# Fitting a minibinder to a DjlA N-terminal domain protein

How can a binder cover oily side chains while satisfying the polar groups around them? That is the problem posed by this site on a bacterial co-chaperone DjlA N-terminal domain-containing protein, where aromatic and aliphatic residues lie among charges of both signs. The binder is a 94-residue helical miniprotein with an acidic tail.

Target sequence: MATTNDKEFRVKLETLSVSQQRQVAALFVQRVLGLSNDVRIKAALDMAMRADISDAELAVVSQAANTARVESYAQCGRDSDWNTQAGLFVAKAAVSCVRPDVEGQNLAWDAAMQVRVARTCEAASGDVTDHKEAEAQYAILDDFLSK

Starting binder: SSEKKRKKFRKFFRFFTRIFLKSMHKKGLIELDDDVDFDNIEDVLDFLNSQNPELKQKYIKIFGNLFGIMYQMMDNGDDFDDFDDFDDFDDFDD

Predicted complex (target, then binder):
Amino acid sequence: MATTNDKEFRVKLETLSVSQQRQVAALFVQRVLGLSNDVRIKAALDMAMRADISDAELAVVSQAANTARVESYAQCGRDSDWNTQAGLFVAKAAVSCVRPDVEGQNLAWDAAMQVRVARTCEAASGDVTDHKEAEAQYAILDDFLSK
Amino acid sequence: SSEKKRKKFRKFFRFFTRIFLKSMHKKGLIELDDDVDFDNIEDVLDFLNSQNPELKQKYIKIFGNLFGIMYQMMDNGDDFDDFDDFDDFDDFDD
Repeated sequence: MATTNDKEFRVKLETLSVSQQRQVAALFVQRVLGLSNDVRIKAALDMAMRADISDAELAVVSQAANTARVESYAQCGRDSDWNTQAGLFVAKAAVSCVRPDVEGQNLAWDAAMQVRVARTCEAASGDVTDHKEAEAQYAILDDFLSK
Repeated sequence: SSEKKRKKFRKFFRFFTRIFLKSMHKKGLIELDDDVDFDNIEDVLDFLNSQNPELKQKYIKIFGNLFGIMYQMMDNGDDFDDFDDFDDFDDFDD
């Protein structure tokens, strides 16, 4: 059954294990990876794709991703432009992929929302005012669940 | 809380409005002087309408999209970490 709205999307995301949430989150962030030049983002995605992450491995990568977020945040404070904002939200989405699990939160949902903000910032910089990121995310989730 | 949500919305509004206006000023599409300060969306729309009415619609579309995403994040019980980053930007010009 194809996902057509955010209510269906959220319900399906809530069926995922934490490991599956990280994998799906990483697939969402891959769509916007080109909006960041920070190599720590790619490293976070690679870790998120693993099903067998130890707590120690996760802590190391999570700290690196958070450092990337903080540095992107400082860049945004100096530059008032849409491109640096897009990079910040890519970093925030990467942090969501590798943060510790918290009951009541969904890592893939949080990453999806951060990715949509990054895409809106990109669109705003390029004189485009909308995008189809939500629909692309629905397709990624449906493909993930079909396997 | 209600107070936290209103405070986060104000920070969100001011932060992205500043980016939008500075971006349009950098492109030469509006004149933005240091005295301009906006407390609400209606004042931003009036300003844009007086300067460059086509930008009014661009602002509505961009801000509406960002607000929709922020609302979904807040509605799902987010702890507001995503909006704390906006506070640091407001403090740079103290």

All structures and binding changes here come from computation, and no measurement has confirmed them. Each mutant is compared with the parent sequence, meaning the best design so far. Mutations always refer to the binder.

## The aromatic patch and its surroundings

Binder Ile19, in helix 1, packs against target Trp82 and Gln85, while Ile62, in helix 3, rests on target Trp82 and Ala124. What do I19P and I62A do together?

Prediction: The pair is predicted to weaken binding. Both positions lose target Trp82: Pro19 lies against target Ser80, Asp81 and Gln85, and Ala62 only grazes Thr120 and Ala124. Uncovering the tryptophan probably costs packing, and proline may also strain the helix.

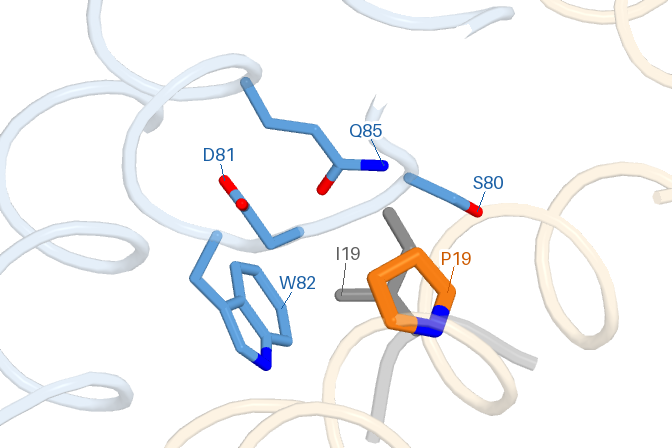
I19P beside target Ser80, Asp81, Trp82 and Gln85, with the old side chain gray, the new one orange and target residues blue. These views use one predicted model apiece and draw its polar contacts as dashes; the text follows the consensus of the predictions, so the two can differ.

Binder Phe20, in helix 1, touches target Trp82. In the loops, Asp79 has no steady partner and Phe89 meets target Tyr73, Cys76 and Gly77. How does F20N with D79E and F89L fare?

Prediction: Predicted affinity is lower. Asn20 still touches target Trp82 but is polar, Glu79 approaches the like charge of target Asp110, and Leu89 makes little contact. Any of these could contribute.

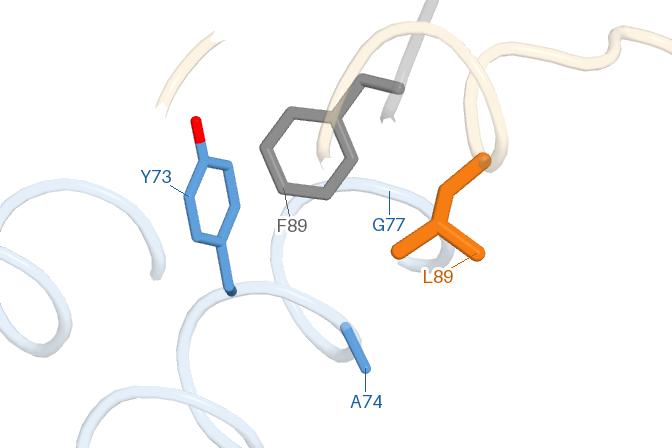
F89L near target Tyr73, Ala74 and Gly77, with the old binder laid onto the new pose.

Binder Leu66, in helix 3, packs against target Trp82, Val117 and Thr120; Asp84, in helix 4, has no lasting contact. What follows from L66V and D84N?

Prediction: The mutations are predicted to destabilize the complex. Val66 keeps only target Thr120, and Asn84 remains unengaged. The likelier cause is that valine cannot reach across the hydrophobic patch.

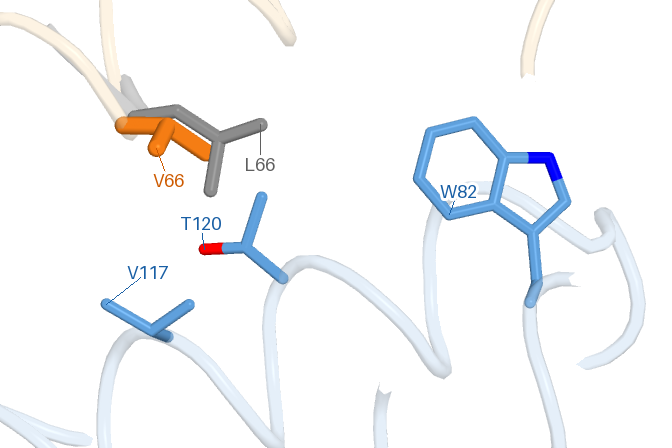
L66V with target Trp82, Val117 and Thr120.

## Along helix 3 and its neighbors

Binder Ile62 rests on target Trp82 and Ala124, and Gln72, further along helix 3, hydrogen-bonds to target Asp6. What happens with I62A and Q72D?

Prediction: This mutant is far less likely to bind, by the model, which cannot place it reliably. The drop exceeds that of the earlier Ala62 mutant, so repulsion between Asp72 and target Asp6 may add to lost packing.

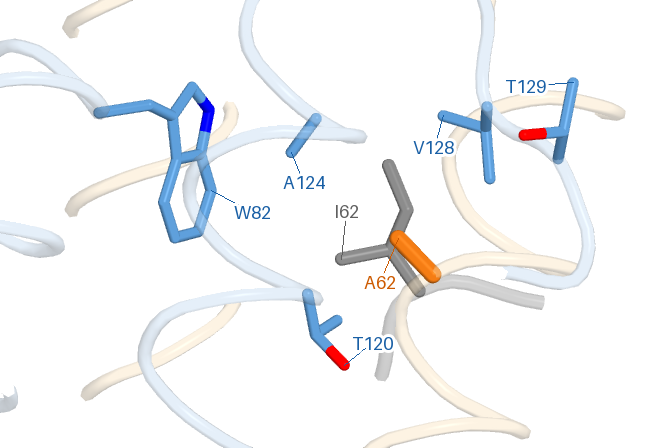
I62A near target Trp82, Thr120 and Ala124.

Binder Asn65, in helix 3, hydrogen-bonds to target Thr120, and loop residue Asp78 sits near target Asp110. What is the effect of N65Q with D78S?

Prediction: The mutant is expected to be a stronger binder and becomes the parent sequence. Gln65 keeps that bond and reaches target Asp130, His131 and the Thr129 backbone. Ser78 hydrogen-bonds to target Trp109 and Asp110. Longer polar reach and relief of repulsion may both help.

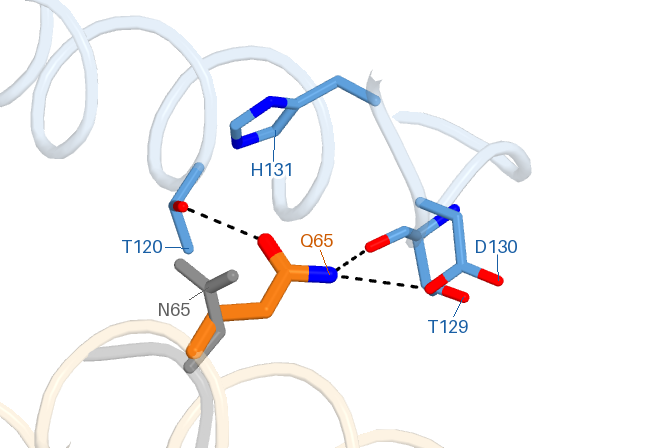
N65Q with target Thr120, Thr129, Asp130 and His131.

Binder Asn76, at the end of helix 3, touches target Trp109 and bonds through its backbone to target Arg10. Does N76Q matter?

Prediction: Predicted affinity is about the same, so the parent sequence stays. Gln76 packs against both residues, but the backbone bond disappears, as does binder Ser78's bond to target Trp109. Gains and losses may cancel.

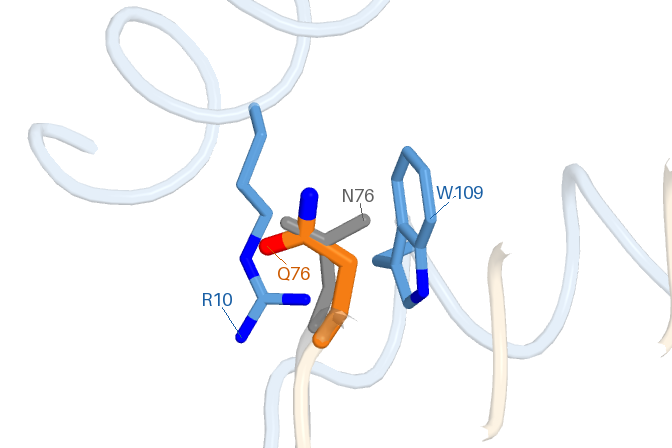
N76Q beside target Arg10 and Trp109.

## The hydrophobic face and its edge

Binder Ile19 packs against target Trp82 and Gln85. What does its isomer do in I19L?

Prediction: Leucine is predicted to stabilize the complex and is carried forward. It retains both partners and adds target Ser80 and Asp81. Branching further from the backbone probably fits this surface better, and leucine also favors helices.

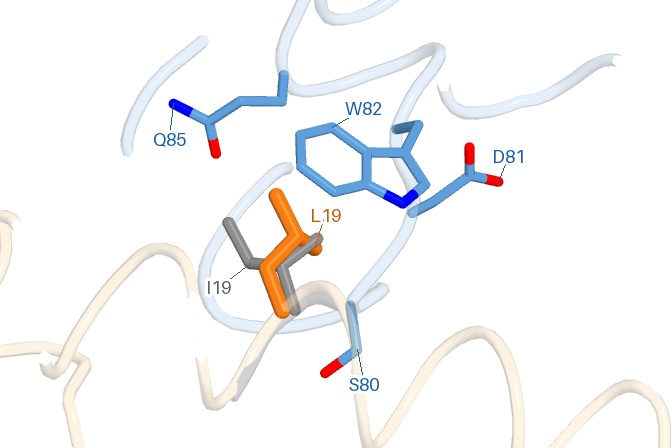
I19L with target Ser80, Asp81, Trp82 and Gln85.

Binder Phe12, in helix 1, has no regular partner, whereas Ile69, in helix 3, covers target Met113, Arg116 and Val117. How does F12H with I69A compare?

Prediction: Modelled binding is essentially unchanged, and neither mutation is kept. His12 stays unengaged and Ala69 only brushes the target. However, binder Gln72 gains contact with target Trp109 and Met113, and binder Met73 with target Gln114, which may compensate.

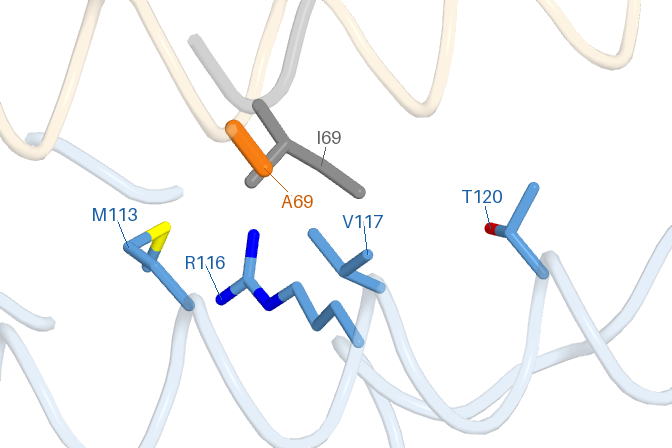
I69A near target Met113, Arg116, Val117 and Thr120.

Binder Asn76 now contacts target Arg10 and Trp109, and Ser78 hydrogen-bonds to target Asp110. What comes of N76D and S78D?

Prediction: Predicted affinity holds roughly level, leaving the parent sequence in place. Asp76 forms a salt bridge with target Arg10, while Asp78 loses the hydrogen bond and just skims target Gly104. The bridge may offset that loss, or position 78 may matter little.

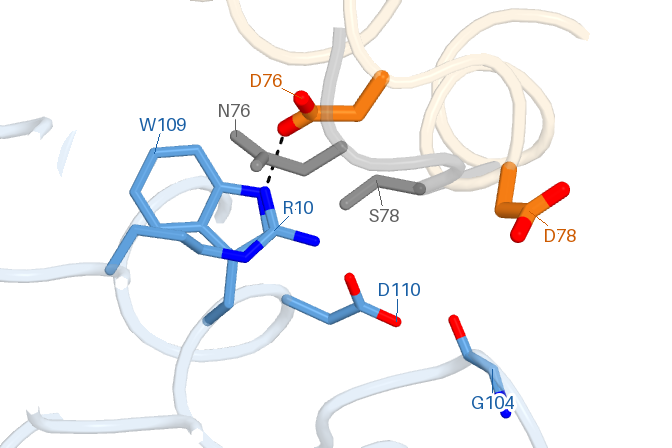
N76D and S78D with target Arg10, Gly104, Trp109 and Asp110.

Binder Leu19 spans target Ser80, Asp81, Trp82 and Gln85, and Met73, in helix 3, lies on target Met113. What about L19I with M73H?

Prediction: The mutant is expected to be a much weaker binder. Ile19 gives up target Ser80 and Asp81; His73 touches target Met113 and hydrogen-bonds to Asp110. Undoing I19L probably explains only part of so large a fall, suggesting that histidine fits poorly despite its bond.

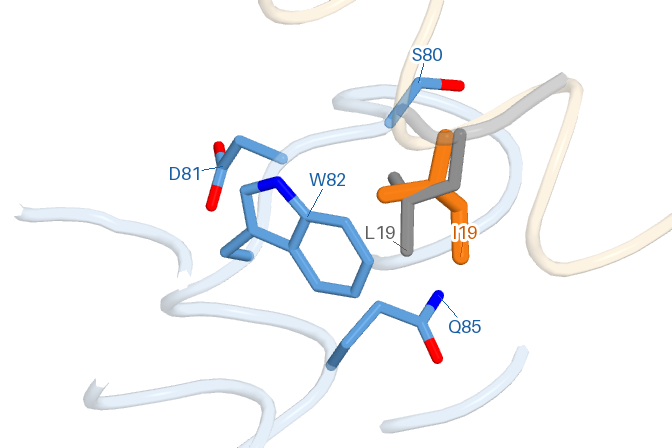
L19I beside target Ser80, Asp81, Trp82 and Gln85.

## The helices and the acidic tail

Binder Ile62 packs against target Trp82, Thr120 and Ala124, Gln72 contacts target Asp6 and Trp109, and Asp84 grazes target Tyr73. What do I62P, Q72H and D84E produce?

Prediction: The combination is predicted to destabilize the complex severely, and no trustworthy binding arrangement emerges. Proline lacks the backbone hydrogen a helix needs, making it a plausible cause, though its effect is not isolated.

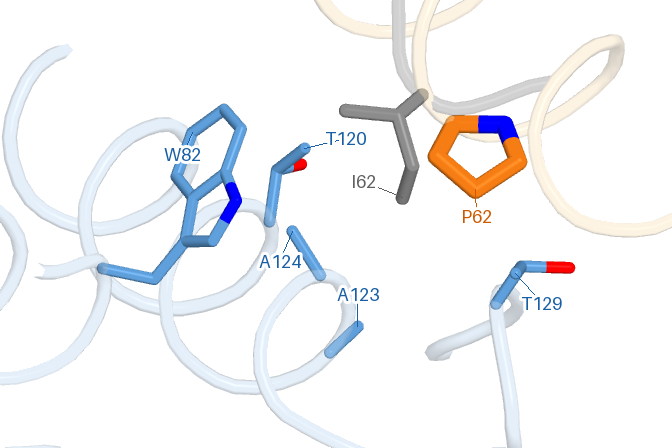
I62P near target Trp82, Thr120 and Ala124, with the mutant laid onto the earlier design's pose.

Binder Leu19 covers target Trp82 and its neighbors, while tail residue Asp88 lightly touches target Tyr73. How does L19W with D88S perform?

Prediction: Predicted affinity is far lower. Trp19 keeps leucine's partners and Ser88 has none, but the binder shifts: its Phe15 leaves target Gln85 and its Ile62 leaves target Thr120. The bulky ring may force this move.

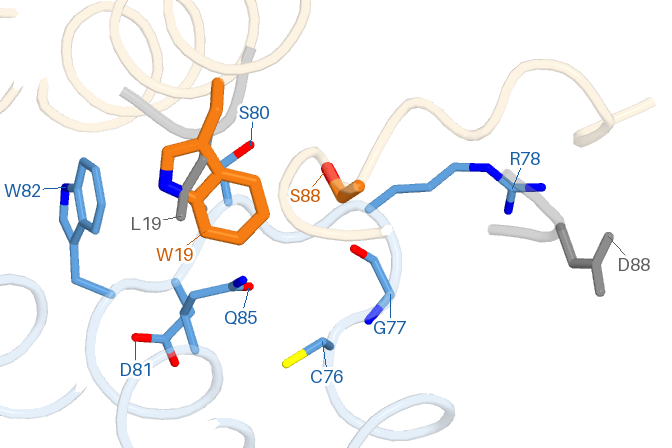
L19W and D88S with target Gly77, Ser80, Asp81, Trp82 and Gln85.

Binder Ile69 covers target Met113, Arg116 and Val117, Gln72 meets target Asp6 and Trp109, and Asp88 brushes target Tyr73. What results from I69A, Q72G and D88N?

Prediction: The mutant is more likely to bind, by the model, and becomes the parent sequence. The binder repositions, with Ala69 on target Met113, the Gly72 backbone bonded to target Trp109, and Asn88 free. Binder Met73 gains target Asp110 and Gln114, and binder Asp75 forms a salt bridge with target Arg10. Smaller side chains may let helix 3 settle closer, although I69A brought no gain when paired with F12H.

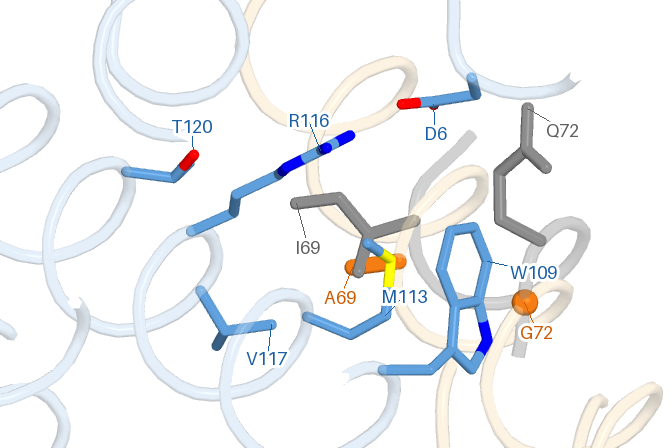
I69A and Q72G with target Asp6, Trp109, Met113, Arg116 and Val117.

## An outlying loop and the Thr120 region

Binder Phe38 sits in a loop with no steady target contact. Does F38Y make a difference?

Prediction: Predicted affinity hardly moves, and the parent sequence is retained. Tyr38 also finds no partner, so its hydroxyl presumably adds nothing to the interface.

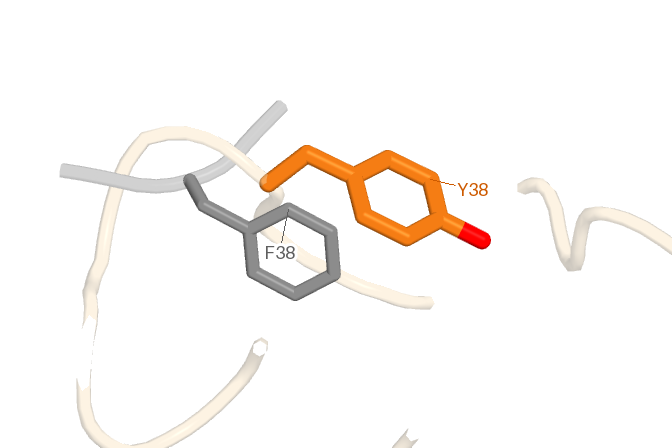
F38Y, with no target residue close enough to be drawn.

Binder Lys61, in helix 3, leans on target Thr129. What does K61Q change?

Prediction: The complex is predicted to be about equally stable, so Lys61 stays. Gln61 keeps the contact and adds a hydrogen bond to target Thr129, perhaps merely replacing one with water.

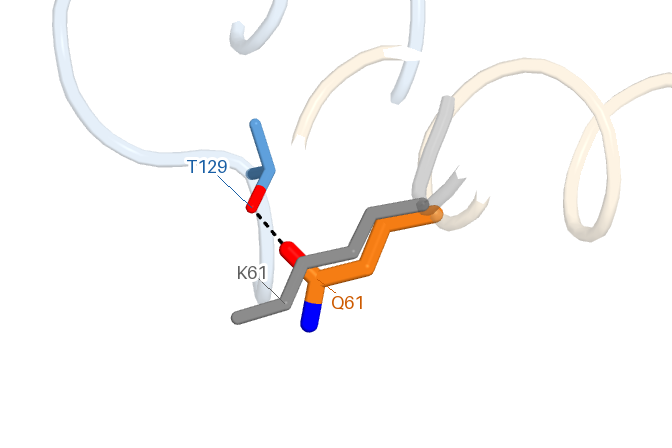
K61Q beside target Thr129.

Binder Gln65 hydrogen-bonds to target Thr120, His131 and the Thr129 backbone, and Leu66 packs against target Trp82, Val117 and Thr120. How do Q65T and L66T fare?

Prediction: They are predicted to weaken binding sharply and are discarded. Thr65 loses the hydrogen bonds, and Thr66 keeps only target Val117. Threonine is probably too short for either role, echoing Val66, and is a poor helix former.

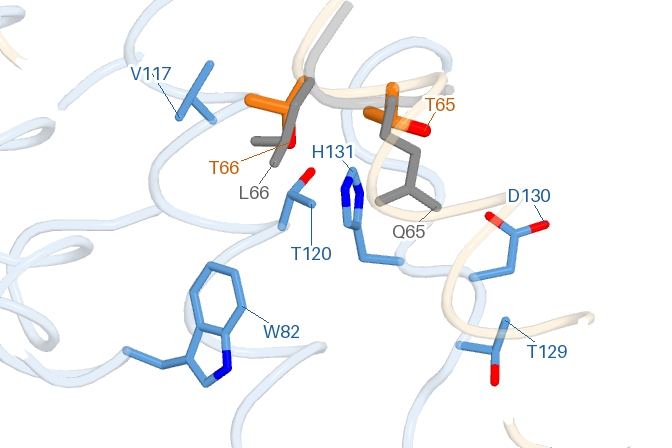
Q65T and L66T with target Trp82, Val117, Thr120, Thr129 and His131.

## The whole interface

The best design carries I19L, N65Q, I69A, Q72G, D78S and D88N. It is expected to be a much stronger binder than the starting design, and its modelled interface is confident.

Final binder: SSEKKRKKFRKFFRFFTRLFLKSMHKKGLIELDDDVDFDNIEDVLDFLNSQNPELKQKYIKIFGQLFGAMYGMMDNGSDFDDFDDFDNFDDFDD

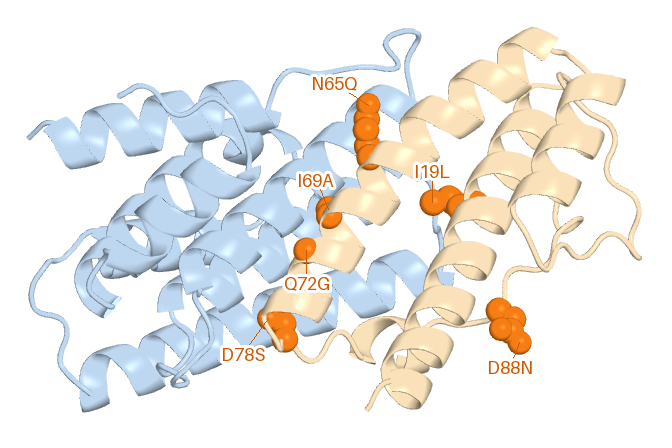
The final complex, with the target pale blue, the binder pale orange and side chains that differ from the start as orange spheres.

The predictions favor hydrophobic cover around target Trp82, supplied by binder Phe16, Leu19, Phe20 and Leu66, with Ile62 nearby on target Ala124. Position 19 has the clearest preference, leucine over isoleucine. At binder position 65, glutamine appears to have the reach needed for target Thr120, Thr129 and His131.

Near target Trp109 and Met113, the favored combination is small residues at binder positions 69 and 72 with methionine at 73. Binder Ser78 offers a neutral partner to target Asp110, while binder Asp75 and Asp82 pair with target Arg10 and Lys92. Binder positions 38 and 61 tolerate the substitutions tried.

The predictions argue against proline in the contacting helices, tryptophan at binder position 19, histidine at 73, aspartate at 72, and short side chains at 62, 65 and 66. These cautions are inferences, since each comes from mutants carrying several mutations.